Mutations in a minibinder directed at a glycosyltransferase family 28 domain

The site posed the problem of covering a largely nonpolar surface, where aromatic rings, methionines and a proline lay across helices and loops, with few polar side chains among them. It belonged to a glycosyltransferase family 28 N-terminal domain-containing protein from Alphaproteobacteria. All structures and binding effects described here were computed, and none was measured.

The target sequence was: MSGTVVAIWLGAGGAAHAASCLAAIREAHPGVRLILLTTPEGRREAGDLADICWPDGAARGPSGFLARMRRLSWASPSHIHDLEGSCMTRFLRFCVWPRPQWRLRAPF

The starting 70-residue minibinder was: MSRRGRRRARRRQALRDLRMMLTIIRMMRRGLMREIRRTGSPNTPRARMMRAQLNGAIAFFLRAYRAYQQ

A model of the two together, with the target as the first chain:
Amino acid sequence: MSGTVVAIWLGAGGAAHAASCLAAIREAHPGVRLILLTTPEGRREAGDLADICWPDGAARGPSGFLARMRRLSWASPSHIHDLEGSCMTRFLRFCVWPRPQWRLRAPF
Amino acid sequence: MSRRGRRRARRRQALRDLRMMLTIIRMMRRGLMREIRRTGSPNTPRARMMRAQLNGAIAFFLRAYRAYQQ
């Protein structure tokens, strides 16, 4: 197992749901670094449940999307857990390289 | 917000998403062309992977566009 997984959560389902999902991700990937891609509010609500928190997940525009694409690609996670499932988060799946295993919505 | 207002907002957001996907796809195509120029070959493992990602992104876009038209 590689050393990094990412969870994407921009608010869908609420903070209690996200916290439950993040705990499950921790259990599925013991000893692996967990990065949470979220919003500033999501960082306040759940950021301490991850090892690293990136609060720019909803930044608008092509430049914001590309920054996320580049940073995710650089981190080279083995898995991305997409807890949001929006059109743009699903589209992002095709833009990250090397390609991680993409898990849509709490697949545990 | 009214039900009619929510529907209009969802359609506006869908259009913004489609426009953004097109911009990103254009940038991905440019990136692939740069890689082919750098290596002199469209058939390196990296170029093939970038093409596969581009093709997947285009396919996703076309499905989203069809859904928007309905």
């Amino acid at each position: 197992m590689s050393g990094t997984v990412v969870a994407i959560w921009l608010g869908a389902g609420g903070a209690a749901h996200a916290a439950s999902c993040l705990a499950a991700i921790r259990e599925a990937h013991p000893g692996v670094r967990l990065i949470l891609l979220t919003t500033p509010e999501g960082r306040r609500e759940a950021g301490d449940l991850a090892d690293i928190c990136w609060p720019d997940g909803a930044a608008r525009g092509p430049s914001g999307f590309l920054a996320r694409m580049r940073r995710l690609s650089w981190a080279s996670p083995s898995h991305i857990h997409d807890l949001e499932g929006s059109c743009m988060t699903r589209f992002l799946r095709f833009c990250v390289w090397p390609r991680p295993q993409w898990r849509l919505r709490a697949p545990f | 917000m009214s039900r009619r207002g929510r529907r209009r907002a969802r359609r506006r957001q869908a259009l913004r998403d489609l426009r953004m996907m097109l911009t990103i796809i254009r940038m991905m195509r440019r990136g692939l062309m740069r890689e082919i120029r750098r290596t002199g070959s469209p058939n390196t493992p990296r170029a093939r992977m970038m093409r596969a990602q581009l093709n997947g992104a285009i396919a996703f876009f076309l499905r989203a566009y069809r859904a928007y038209q309905q």

In the starting model, binder helix 1 lay against target P62, F65, L66, M88 and F91, while helix 2 reached target F91, F94 and W97. Each mutant was made from the running best, initially this design. Below, target residues are labelled as such, and all others belong to the binder.

In the mutant carrying D17→N and G56→S, the predicted hold on the target was stronger. N17 in helix 1 lay against target M88 as the aspartate had, but without its charge. In helix 2, serine rested on target F94, which glycine had only grazed. Either mutation could have improved the fit to this nonpolar surface, and both were carried forward.

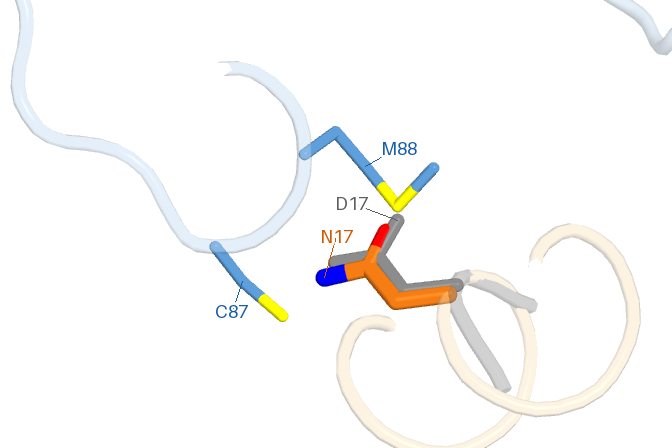
D17→N is shown near target C87 and M88, with the old side chain gray, the new one orange and target residues blue. In every panel, a dashed line is a polar contact in that particular model; some don't hold up in repeat predictions, and the text doesn't count them.

M21→L with M49→F pointed to a large loss of predicted affinity. L21 still met target M88 and F91, and F49 still met target W97, but N17 lost its contact with target M88. Branched leucine may have fitted less well than flexible methionine, although its effect could not be separated from that of F49.

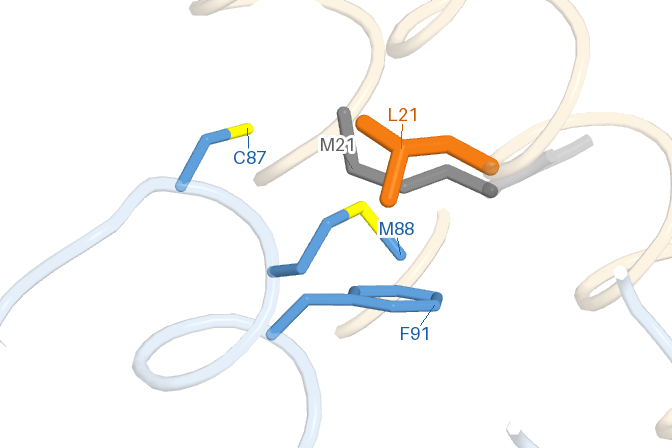
M21→L is shown with target C87, M88 and F91.

As far as modelled binding went, A9→E, F60→G and L62→R together were beneficial. Positions 9 and 62 had no steady target contact before or after. F60 had covered target C87, R90, F91 and F94, whereas glycine only brushed the last two. Elsewhere, M28 reached target M69, A52 reached target W97, and the hydrogen bond from Q53 moved from the backbone of target V96 to that of target C95, while S56 stopped packing against target F94. Removing the ring may have let the helices settle differently. All three mutations entered the running best.

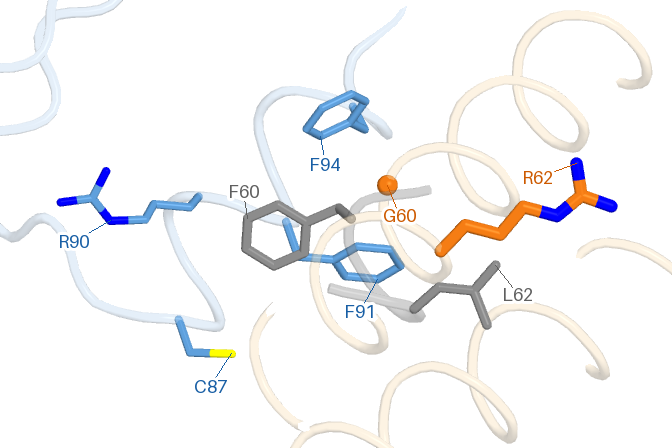
F60→G and L62→R are shown with target C87, R90, F91 and F94.

The computed consequence of Q53→E, S56→D and G60→T for complex formation was a large loss. In the running best, Q53 hydrogen-bonded to the backbone of target C95, and S56 to target R99 and the backbone of target F94. The mutant could not be placed reliably. Carboxylates cannot donate hydrogen bonds to backbone carbonyls, which offered one possible explanation.

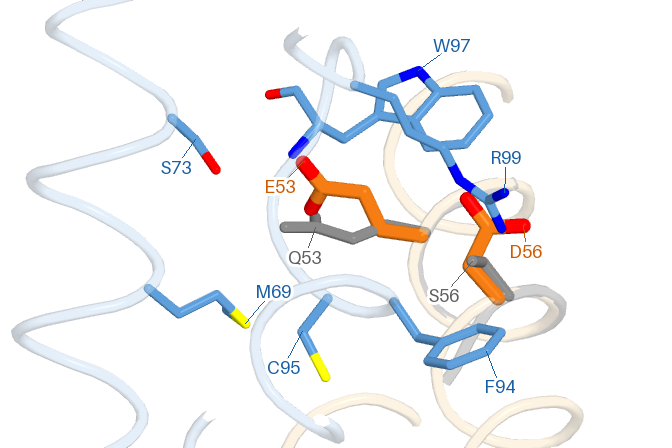
Q53→E and S56→D are laid onto the earlier pose, near target F94, C95, W97 and R99.

For I24→L, S56→E and F61→E, the predicted change in binding was a steep decrease. I24 had sat among target P62, F65 and F91, and F61 had lightly touched target F91. No dependable pose emerged, so a penalty from replacing the hydrogen-bonded serine or bringing acids near aromatic rings remained an inference.

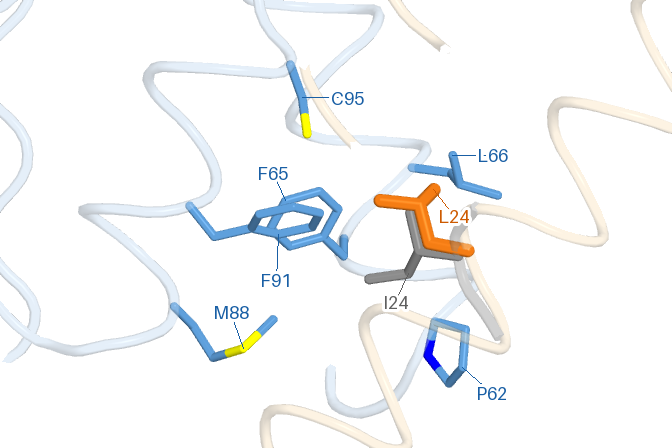
I24→L is superimposed on the earlier pose, among target P62, F65, L66 and F91.

The mutant with N17→T, T23→S and A57→F looked like a long step backward in the predictions. The original residues had contacted target C87 and M88, target P62, and target F91, respectively. The new arrangement was uncertain, but a phenyl ring might not have fitted where alanine's methyl group met the target.

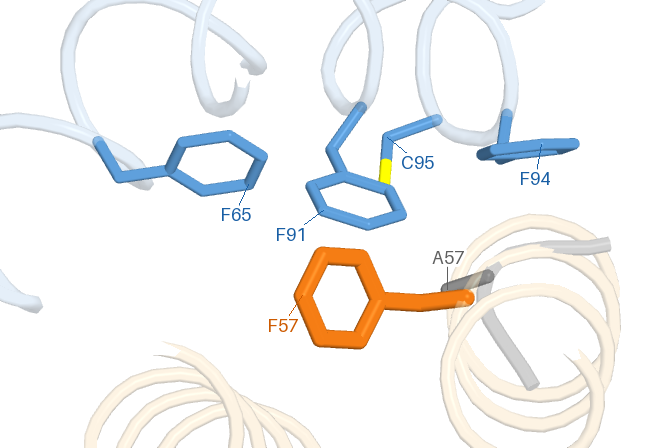
A57→F is shown with target F65, F91, F94 and C95.

With M20→Q and Q53→P, the binder's modelled hold was about the same, and the running best was kept. Q20 retained target M88 but lost target G61 and P62. P53 retained target W97 but lost target M69 and the backbone hydrogen bond. The contacts did not explain why these losses cost so little.

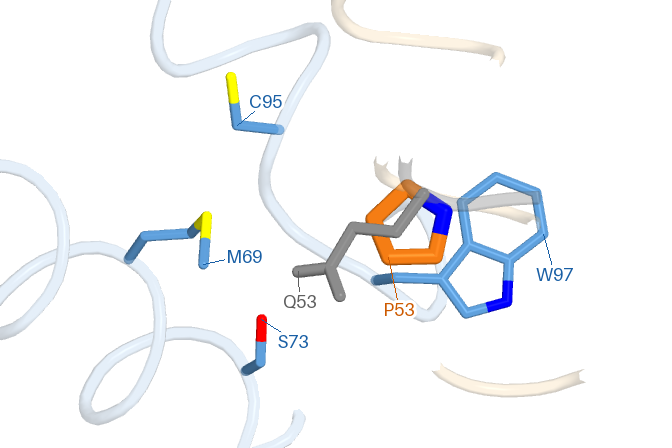
Q53→P is shown with target M69, S73, C95 and W97.

N17→D with M49→R registered as making little difference to predicted affinity, and neither was retained. D17 touched target C87 and M88 just as asparagine had, while R49 lay against target W97, which methionine had scarcely reached. Restoring the aspartate was thus tolerated, suggesting that its removal had not driven the earlier gain, unless R49 compensated here.

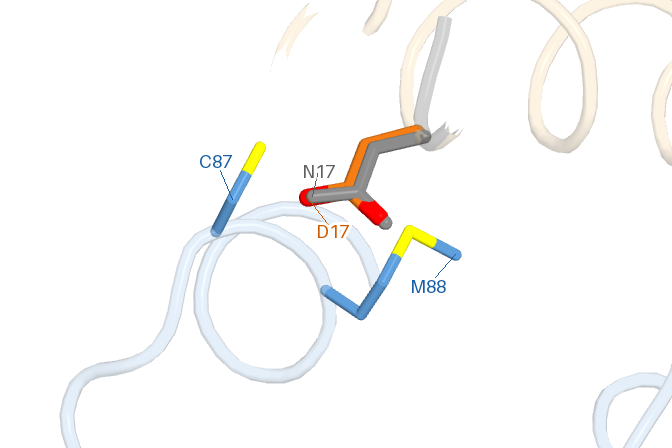
N17→D is shown beside target C87 and M88.

For predicted binding, the combination of T23→S, M49→P and Q53→E was detrimental. S23 kept target P62, and position 49 remained marginal to target W97. E53 stayed against target M69 and W97 without the backbone hydrogen bond. M27 gained target P62 and S63, while I25 lost target F91. Since P53 had also lacked that bond, the new charge or the accompanying mutations seemed likelier causes.

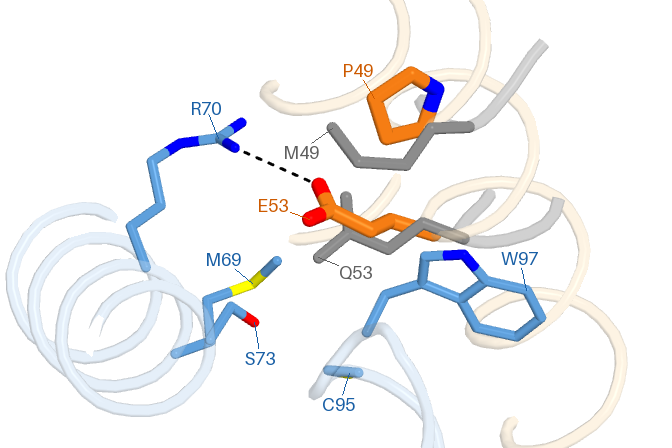
Q53→E and M49→P are shown with target M69, R70, C95 and W97.

M21→V and A52→F brought a loss in computed complex formation. V21 still contacted target M88 and F91, and F52 still contacted target W97. However, N17 lost target M88 and I25 lost target F91, while M27 gained target P62. The shorter valine or the bulkier phenylalanine may have shifted the seating of helix 1.

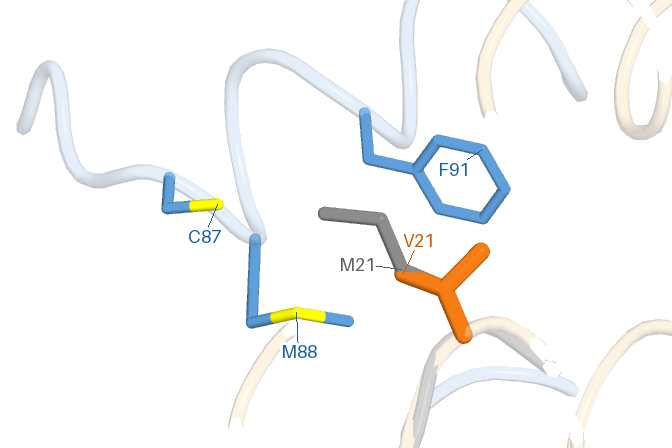
M21→V is shown with target C87, M88 and F91.

The expected change in binding for M20→L and G60→W was a large decrease. L20 kept target P62 and M88 but lost target G61. Tryptophan covered target R90, F91 and F94 and hydrogen-bonded to the backbone of target C87, and S56 regained packing against target F94. Yet N17 lost target C87, M28 lost target M69 and A52 lost target W97. The last two contacts had appeared alongside G60, suggesting that bulk here came at the expense of fit elsewhere.

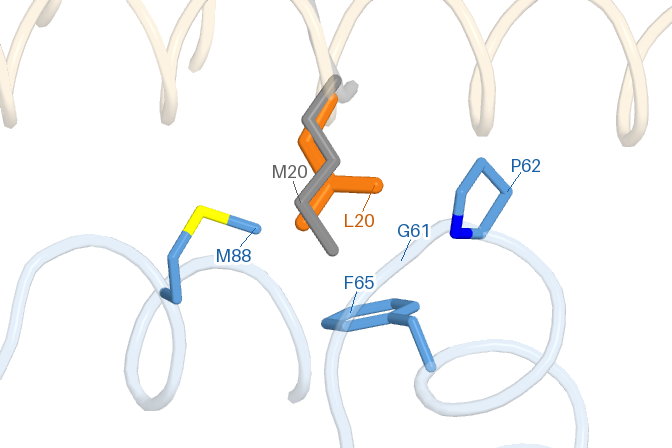
M20→L is shown with target G61, P62, F65 and M88.

The mutant with I24→L, Q53→R and R63→K looked like a wash in the predictions and was not adopted. L24 added target L66 to isoleucine's contacts, R53 packed against target C95 instead of hydrogen-bonding to it, and K63 only skimmed target F94, where arginine had rested. M27 gained target P62 and I25 lost target F91. Leucine's tolerance here suggested that the glutamates had caused the earlier loss involving I24→L.

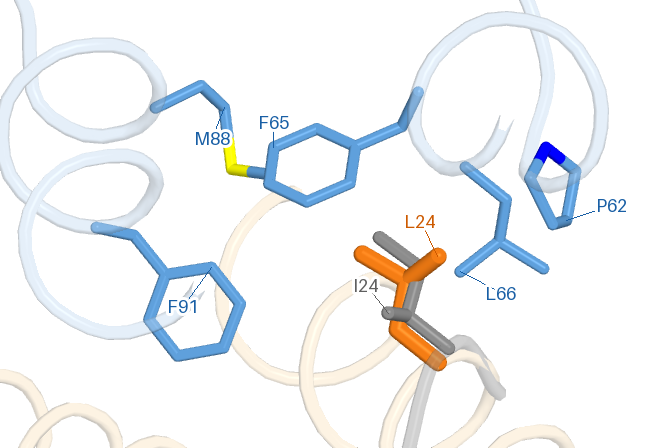
I24→L is shown among target P62, F65, L66, M88 and F91.

In the mutant with M21→L and M28→Q, the predicted hold was far weaker, and no reliable pose was found. M21 had bridged target M88 and F91, and M28 had met target M69. Both mutants containing L21 had now fared badly, although a polar amide at position 28 could also have contributed.

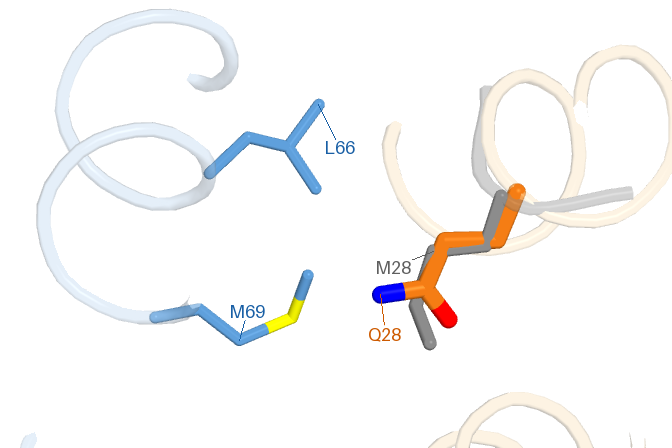
M28→Q is laid onto the earlier pose, beside target L66 and M69.

M49→A with A52→V signalled no real change in computed affinity, leaving the running best in place. Position 49 still only brushed target W97, and valine lay against that ring as alanine had. The long methionine therefore appeared dispensable.

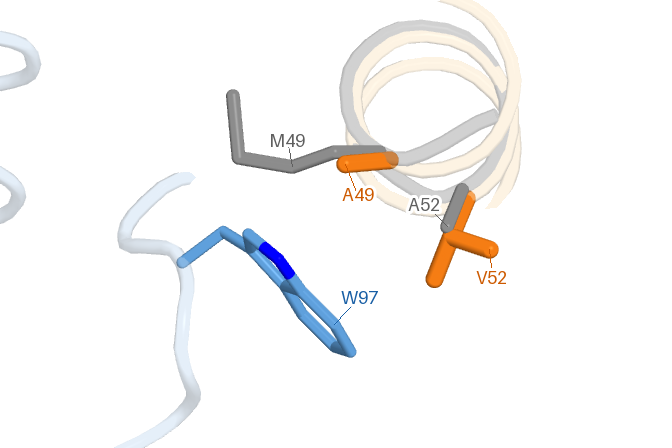
A52→V and M49→A are shown beside target W97.

As for modelled binding, T23→W, I24→V and A57→R were strongly detrimental. T23 had touched target P62, I24 had met target P62, F65 and F91, and A57 had faced target F91. Without a trustworthy pose the cause was unresolved, but a long, charged side chain at position 57 plausibly disrupted close nonpolar packing.

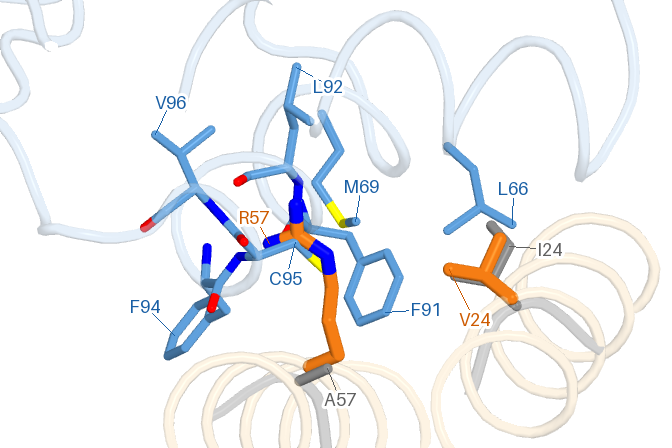
I24→V and A57→R are superimposed on the earlier pose, near target L66, M69, F91 and F94.

The predicted consequence of A52→I and S56→I was a large loss in complex formation. I52 kept the contact with target W97. I56 lay against target F94 and W97 but could not make serine's hydrogen bonds to target R99 and the backbone of target F94. Because valine had been tolerated at position 52, replacement of the small hydroxyl side chain was the likelier cause.

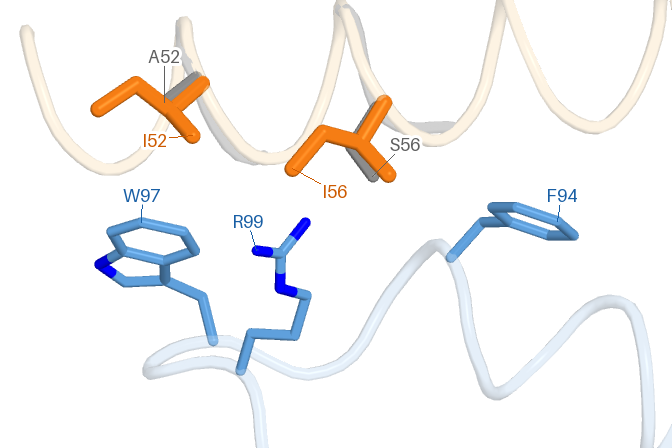
S56→I and A52→I are shown with target F94, W97 and R99.

For I25→Q and A52→P, computed binding decreased sharply, and the binder could not be positioned with confidence. I25 had contacted target F91, and A52 target W97. Glutamine may have suited the aromatic surface poorly, or proline may have distorted helix 2, although it had been tolerated at neighbouring position 53.

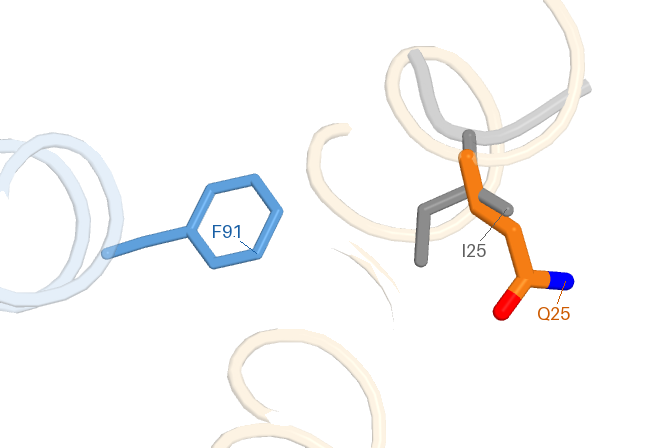
I25→Q is laid onto the earlier pose, beside target F91.

The best design overall carried A9→E, D17→N, G56→S, F60→G and L62→R, and was predicted to bind better than the start, with a confidently modelled interface. Its sequence was: MSRRGRRRERRRQALRNLRMMLTIIRMMRRGLMREIRRTGSPNTPRARMMRAQLNSAIAGFRRAYRAYQQ

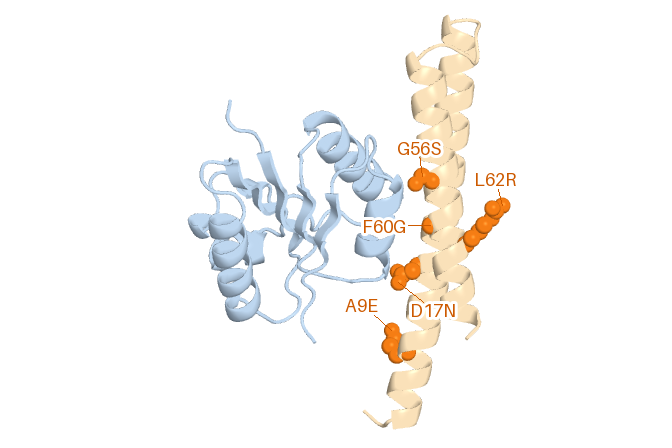
The final complex is shown with the target pale blue, the binder pale orange and side chains that differ from the start as orange spheres.

Because mutations were made in groups, preferences at single positions remained inferences. The predictions favored a largely nonpolar face on helix 1, with methionine at 21 against target M88 and F91, isoleucine or leucine at 24 among target P62, F65 and F91, I25 on target F91, and M28 on target M69. On helix 2 they favored small residues: alanine or valine at 52 beside target W97, serine at 56 for hydrogen bonds to target R99 and the backbone of target F94, alanine at 57 against target F91, and glycine at 60. Positions 49 and 53 accepted more variety. The predictions disfavored designs with branched residues at 21, polar amides at 25 or 28, acids at 53 or 56, or bulky side chains at 56, 57 or 60, even where that bulk added local contacts.